A histidine sits on a strand of the bacterial toxin RelE, with a lysine to one side and a loop of tyrosine, asparagine and threonine to the other. This patch of RelE is the target of an 84-residue helical minibinder. None of the binders described here has been made or assayed, and all structures and binding effects are computed.

Target sequence: MRVISRQQLYQYGQTHSDAKPALDAWFKEAEHACWQSPSDIKEHYRSADFLPGNRVVFNIKGNSYRLVVKIHYNTGVVYIRFVGTHAEYDRIDAETI

Starting binder: SNEDDRRLINVLNELKARLKQEKKTAPKNLAIKIDKAIDSIDDLISMLRKGEKVSVKVTDDVLDNIDDIIEEYRRIMALRKALQ

Folding the sequences together gives this model.
């Protein structure tokens, strides 16, 4: 996939050293993946939540962090919309962020 | 960031090239949608190259429109193949 807004993940990992290895692993996986449907994501990310509008919520470092992306499956583009703690995620609208 | 902007410009140029190729075999109504999508890509690239701040919504709407065009094109090509 083509992951855009990568700088947001990089900066988050710089300020959250415990999240950095898991965020780097997710980015490497996503960059090399050919996700064509939610099913392709579920094969590797069983705990991911699928929201309306081709949005996916990933659990990073167990339940400690949430990563929200929008996926353009036909173009192969992943747009990072949010990264934060579980508590920060509860305060945002994942469907509209 | 300038690096995110360069990455997005590269993606948009590749999608533009793909749309130009699909236009060659697209029906007239889809070819019009493709032309409008290419115009929106060119506008977005121009804003990014100037260092203008582009909203997430504007970028996402451009990408969603391209995604819908590619899906429509695939359906048309599948139907043409089935009717050979």
């Amino acid at each position: 996939m083509r992951v855009i807004s990568r700088q947001q993940l990089y900066q988050y990992g710089q300020t959250h050293s415990d999240a950095k290895p898991a965020l780097d692993a997710w980015f490497k996986e996503a960059e090399h993946a050919c996700w064509q449907s939610p099913s392709d994501i579920k094969e590797h990310y069983r705990s991911a939540d699928f929201l309306p509008g081709n949005r996916v919520v990933f659990n990073i470092k167990g339940n400690s962090y949430r990563l929200v992306v929008k996926i353009h499956y036909n173009t192969g583009v992943v747009y990072i919309r949010f990264v934060g703690t579980h508590a920060e995620y509860d305060r945002i609208d994942a469907e509209t962020i | 960031s300038n690096e995110d902007d360069r990455r997005l410009i590269n993606v948009l140029n590749e999608l533009k090239a793909r749309l130009k190729q699909e236009k060659k075999t697209a029906p007239k109504n889809l070819a019009i949608k493709i032309d409008k999508a290419i115009d929106s890509i060119d506008d977005l690239i121009s804003m990014l190259r100037k260092g203008e701040k582009v909203s997430v919504k504007v970028t996402d709407d451009v990408l969603d429109n391209i995604d819908d065009i590619i899906e429509e094109y695939r359906r048309i090509m599948a139907l043409r193949k089935a009717l050979q």

Binder helix 3 runs along the site, with Asp60, Leu63, Asp64 and Asp67 all meeting the target's histidine, His72. Helix 1 lies beside the target's N-terminal stretch, from Arg2 to Gln7, and also reaches its loop at Asn74 and Thr75. Each variant is compared with its parent, the best design up to that point.

## Variant 1: D64W

Binder Asp64, in helix 3, forms a salt bridge with target Lys70 and a hydrogen bond with His72. With tryptophan here, the design ranks far worse. The indole rests against target Asn54, Lys70 and His72 but makes neither polar interaction, and binder Asp60 loses its salt bridge to target Arg81. Added bulk seems a poor substitute for charge pairing on this basic patch.

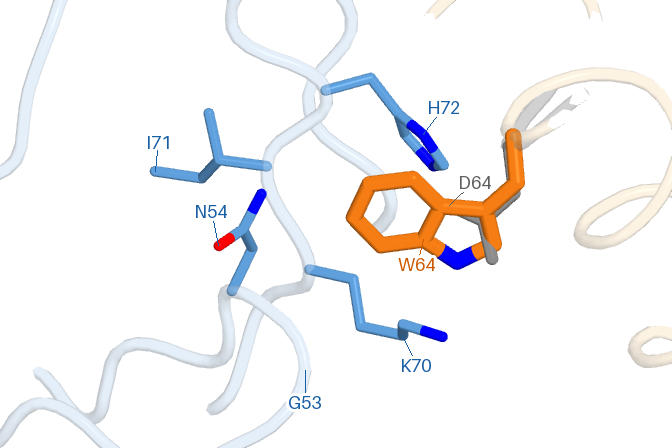
D64W beside target Asn54, Lys70 and His72, with the old side chain in gray, the new one in orange and target residues in blue. Here and below, any dashes link polar atoms that lie close in one sampled model; the description keeps to bonds found in a majority of the models.

## Variant 2: I9A

Ile9, in binder helix 1, has no lasting contact with RelE. Trimming it to alanine is predicted to be tolerated, without gain, so the parent stays. Alanine does not engage the target either, which probably explains the indifference.

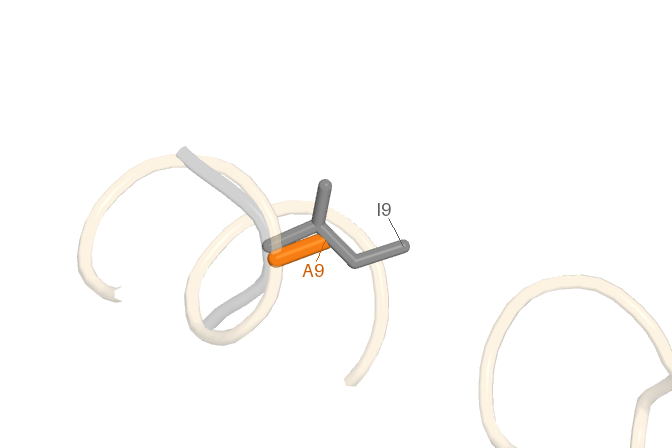
I9A, with no target residue near enough to show.

## Variant 3: R74H

Binder Arg74, in helix 3, hydrogen-bonds to target Asn74. The histidine variant ranks about level with the parent and is not kept. The shorter side chain has no stable partner on RelE, suggesting that this hydrogen bond contributes little.

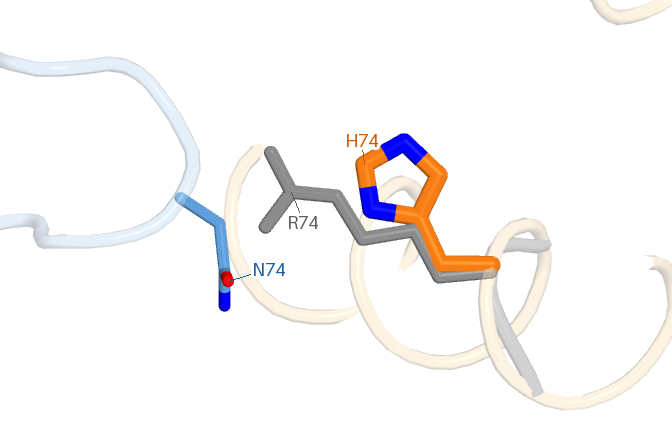
R74H with target Asn74.

## Variant 4: D67H

Asp67 of binder helix 3 nestles against target His72, Asn74 and Thr75, hydrogen-bonding to the backbone of the last two. Histidine is predicted to be damaging. It retains contact only with target Asn74, and binder Asp60 and Asp64 both lose their hydrogen bonds to target His72. A compact carboxylate suits backbone amides in a loop, and the ring probably cannot take its place.

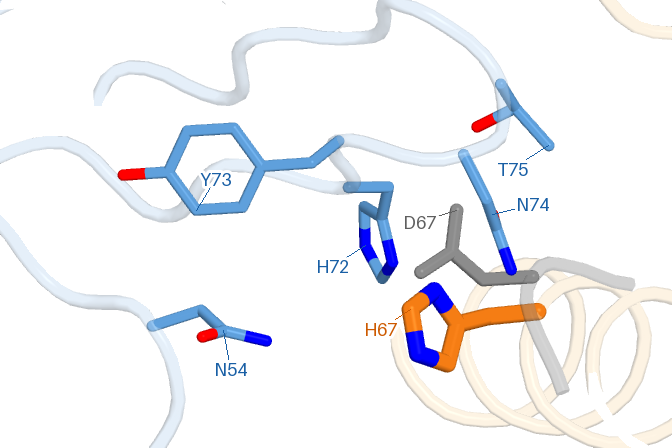
D67H beside target His72, Tyr73, Asn74 and Thr75.

## Variant 5: L15H+L63S

Binder Leu15, in helix 1, touches target Thr75, while Leu63, in helix 3, leans against target His72. Making both polar ranks far worse, and the binder can no longer be placed reliably on RelE. Loss of hydrophobic contact is a plausible cause, though the two mutations cannot be separated.

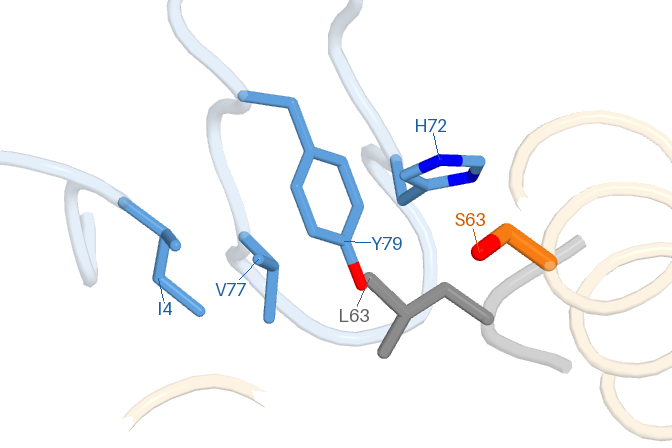
L63S with target Ile4, His72, Val77 and Tyr79.

## Variant 6: D64T+D67K

Two helix 3 carboxylates change together: binder Asp64, which engages target Lys70 and His72, and Asp67, which holds the target loop. The pair is predicted to be severely damaging. No trustworthy arrangement of the complex emerges. Removing two negative charges and adding a positive one near target Lys70 likely undermines the electrostatic match.

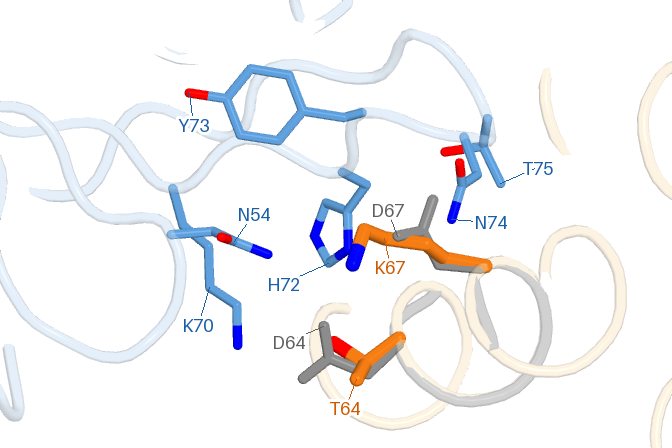
D64T+D67K laid onto the parent's pose, with target Lys70, His72, Asn74 and Thr75.

## Variant 7: V56F

Early in helix 3, binder Val56 sits against target Tyr79 and Arg81. Phenylalanine ranks worse. It reaches the same two residues, but binder Thr59 loses target Tyr79, and binder Asp60 loses its salt bridge to target Lys70 and its hydrogen bond to His72. The larger ring may prop this end of the helix away from the strands.

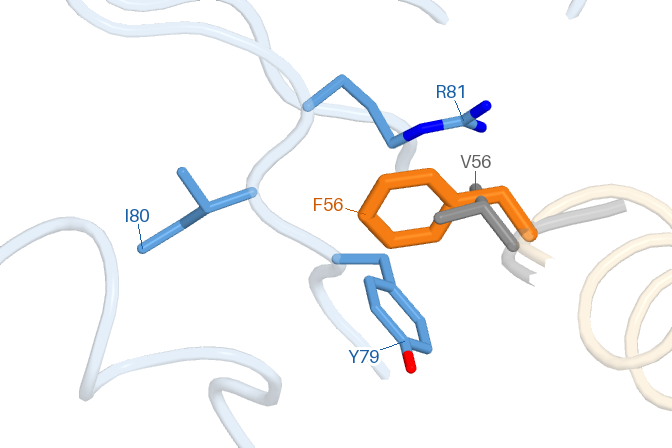
V56F with target Tyr79, Ile80 and Arg81.

## Variant 8: L63P

Proline replaces binder Leu63, the helix 3 neighbor of target His72. The result ranks far worse, and its position on the target is uncertain. Proline lacks the amide hydrogen that a helix needs, so a distorted backbone may matter as much as the missing leucine.

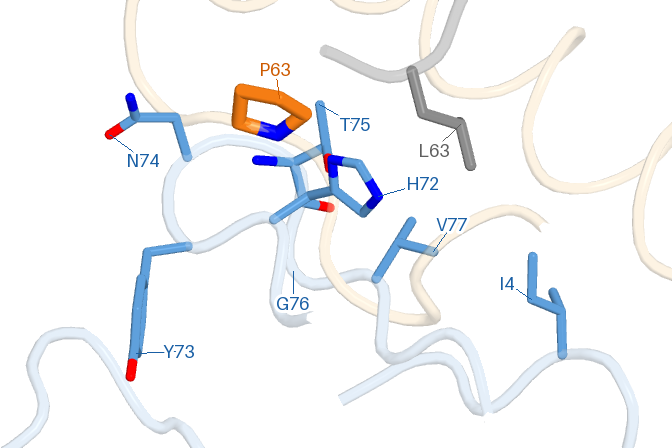
L63P laid onto the parent's pose, with target Ile4, His72, Thr75 and Val77.

## Variant 9: M47K+R74K

Binder Met47, in helix 2, makes no persistent target contact, and binder Arg74 hydrogen-bonds to target Asn74. With lysine at both positions the design ranks better and becomes the parent. Lys74 preserves the hydrogen bond, while Lys47 stays out of the interface. The contacts do not explain the gain, and neither mutation can be credited alone.

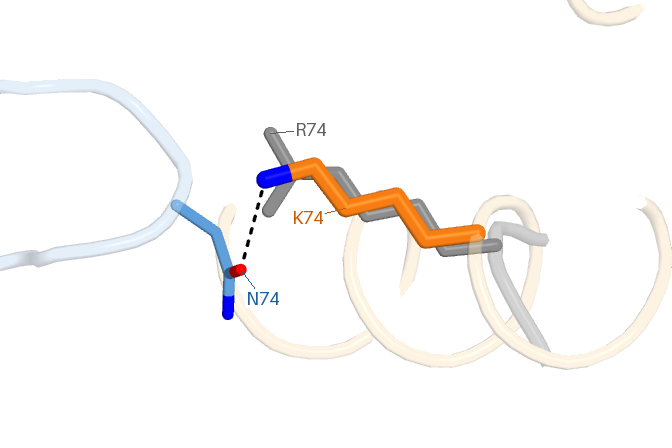
R74K with target Asn74.

## Variant 10: K28R

Lys28 lies in binder helix 2, without a regular partner on RelE. Arginine leaves the ranking essentially unchanged and is not adopted. It also finds no partner, consistent with a swap that conserves charge outside the interface.

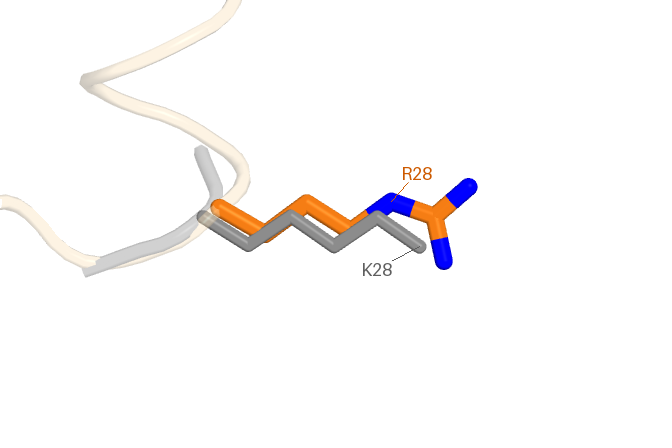
K28R, with no target residue close enough to draw.

## Variant 11: L63Q+E71L

In binder helix 3, Leu63 contacts target His72 and Glu71 hydrogen-bonds to target Asn74. Together the mutations are predicted to be damaging. Gln63 nonetheless touches target His72, Val77 and Tyr79 and hydrogen-bonds to Thr75 and Tyr79. Leu71 merely rests against target Asn74, and binder Asp64 loses its bond to target His72. The new hydrogen bonds may not repay the cost of burying an amide, although either mutation could be responsible.

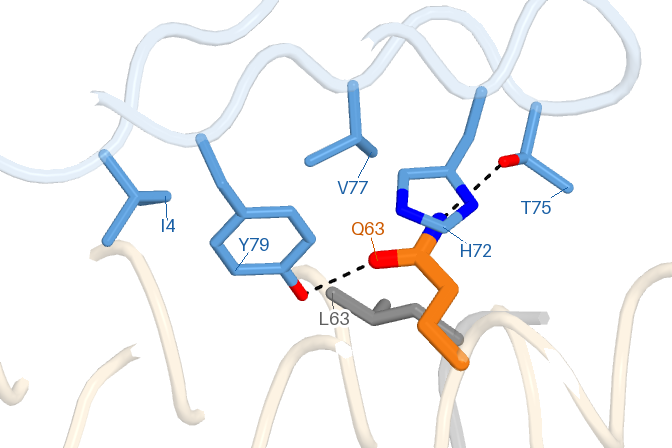
L63Q among target His72, Thr75, Val77 and Tyr79.

## Variant 12: D4Y+D67Q

Binder Asp4, in helix 1, hydrogen-bonds to the backbone of target Arg6 and Gln7, much as Asp67 does at the target loop. Replacing both ranks far worse and leaves no dependable model of the complex. Each aspartate probably anchors the binder to exposed backbone amides, but their shares of the loss are unknown.

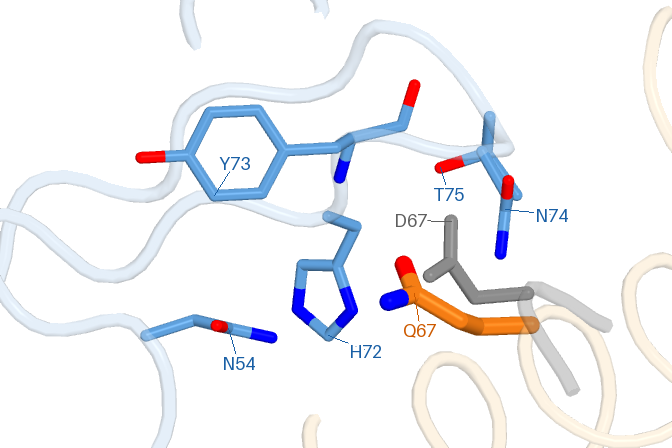
D67Q beside target His72, Tyr73, Asn74 and Thr75.

## Variant 13: K36N

Binder Lys36, in helix 2, has no sustained contact with the target. Asparagine is predicted to be tolerated, and the parent is retained. The new residue is likewise uninvolved, so this charge appears dispensable.

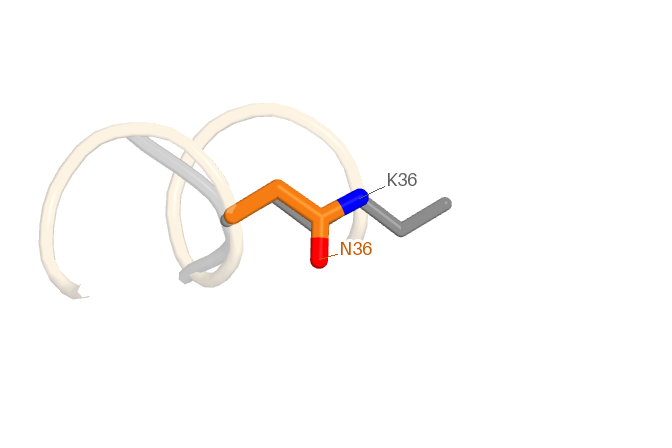
K36N, with no target residue within drawing range.

## Variant 14: D43N+V56A

Binder Asp43, in helix 2, is outside the interface, whereas Val56 meets target Tyr79 and Arg81. This variant ranks worse. Asn43 remains uninvolved, and Ala56 keeps Tyr79 but loses Arg81. The smaller side chain at 56 is the likelier cause, though it is not isolated. Taken with V56F, this suggests a space sized for valine.

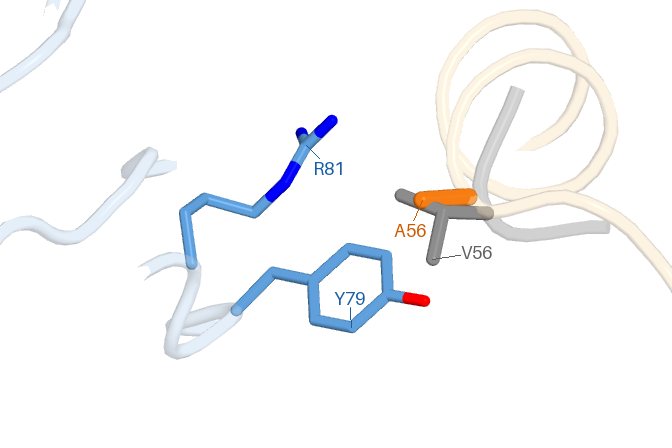
V56A with target Tyr79 and Arg81.

## Variant 15: I66L

Ile66, in binder helix 3, lies against target Thr75. Leucine is predicted to be advantageous and is carried forward. It only grazes Thr75, but relative to the parent, binder Ile70 gains contact with that residue and binder Leu63 with target Val77, while binder Asp67 gives up a hydrogen bond to target Asn74. Moving the side-chain branch may let the neighbors settle more closely, and leucine's greater helix propensity could also help.

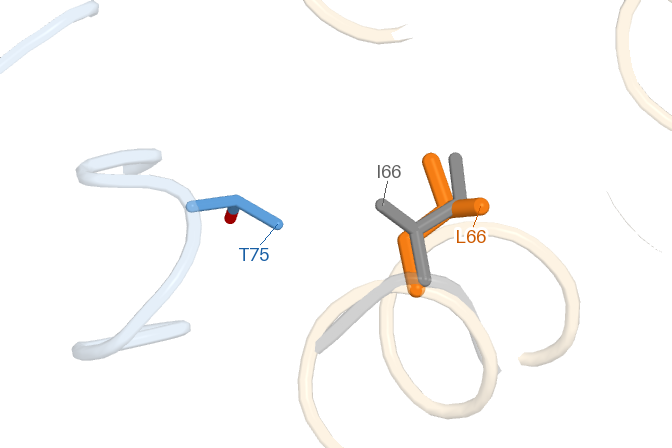
I66L with target Thr75.

## Variant 16: R7H

Binder Arg7, in helix 1, holds its positive charge near that of target Arg6. Histidine ranks better, giving a new parent. His7 hydrogen-bonds to the backbone of target Val3 and fits against Ile4 and Arg6. A mostly neutral ring likely relieves the repulsion while adding contacts of its own.

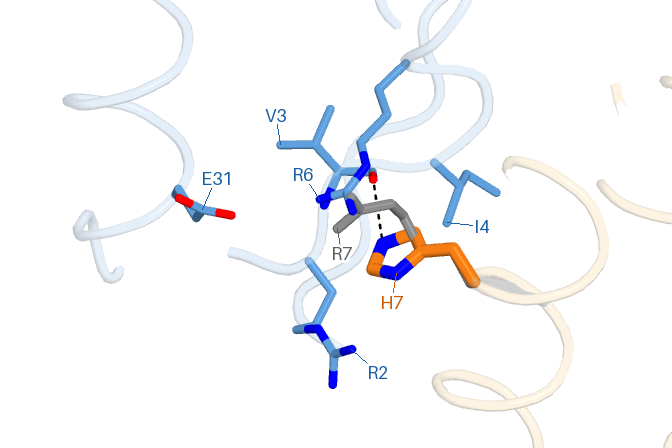
R7H with target Val3, Ile4 and Arg6.

## Variant 17: D4Q+E71L

Binder Asp4 bonds to the backbone of target Arg6 and Gln7, at the start of a helix, and binder Glu71 bonds to target Asn74. The double mutation ranks worse. Gln4 still touches target Ser5 and Gln7, and Leu71 touches target Asn74, but those hydrogen bonds are gone. Glutamine probably caps the target helix less well than aspartate. However, E71L also appears in variant 11 and may contribute to both losses.

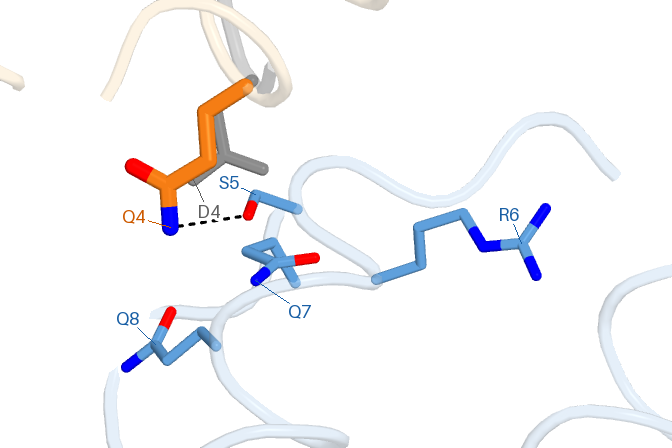
D4Q beside target Ser5, Arg6, Gln7 and Gln8.

## Variant 18: E14F

Glu14, in binder helix 1, forms a salt bridge with target Arg2. Phenylalanine ranks about the same and is not carried forward. Its ring lies against Arg2, and that contact may offset the lost charge pair.

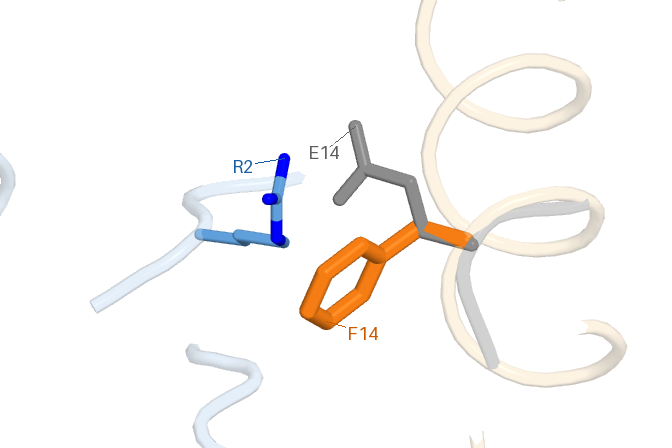
E14F with target Arg2.

## The resulting design

The best design is variant 16, which carries R7H+M47K+I66L+R74K. It ranks far better than the starting binder, and its interface is predicted with confidence.

Final binder: SNEDDRHLINVLNELKARLKQEKKTAPKNLAIKIDKAIDSIDDLISKLRKGEKVSVKVTDDVLDNLDDIIEEYKRIMALRKALQ

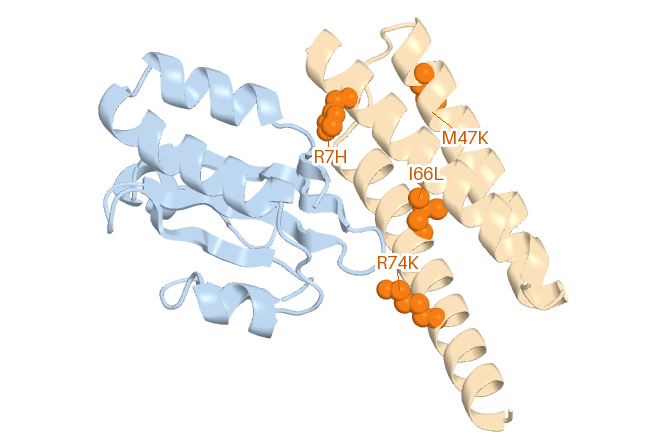
The final complex, with RelE in pale blue, the binder in pale orange and side chains that differ from the start as orange spheres.

## What RelE asks of a binder

The predictions favor an acidic face on binder helix 3. Asp60 pairs with target Lys70 and Arg81, Asp64 pairs with Lys70, and both hydrogen-bond to target His72, while Asp67 holds the backbone of the target loop from Tyr73 to Thr75. Every variant that replaces Asp64 or Asp67 ranks worse; the case for Asp60 rests on its contacts alone. Between these charges, medium aliphatic side chains are preferred, with valine at binder position 56 and leucine at 63 and 66.

On binder helix 1, the models favor histidine over arginine at position 7, next to target Arg6. Binder Asp4 and Glu71 look worth keeping for their hydrogen bonds, although the evidence comes only from paired mutations. There is more freedom at binder positions 9, 14, 28, 36 and 74, and lysines at 47 and 74 are favored as a pair.

The changes to avoid in the binder are bulky rings at 56 or 64, loss of the carboxylate at 67, proline at 63, and probably a polar residue at 63 or a smaller one at 56. Extra contacts are not expected to help when they come at the cost of the aspartates' hold on target Lys70 and His72.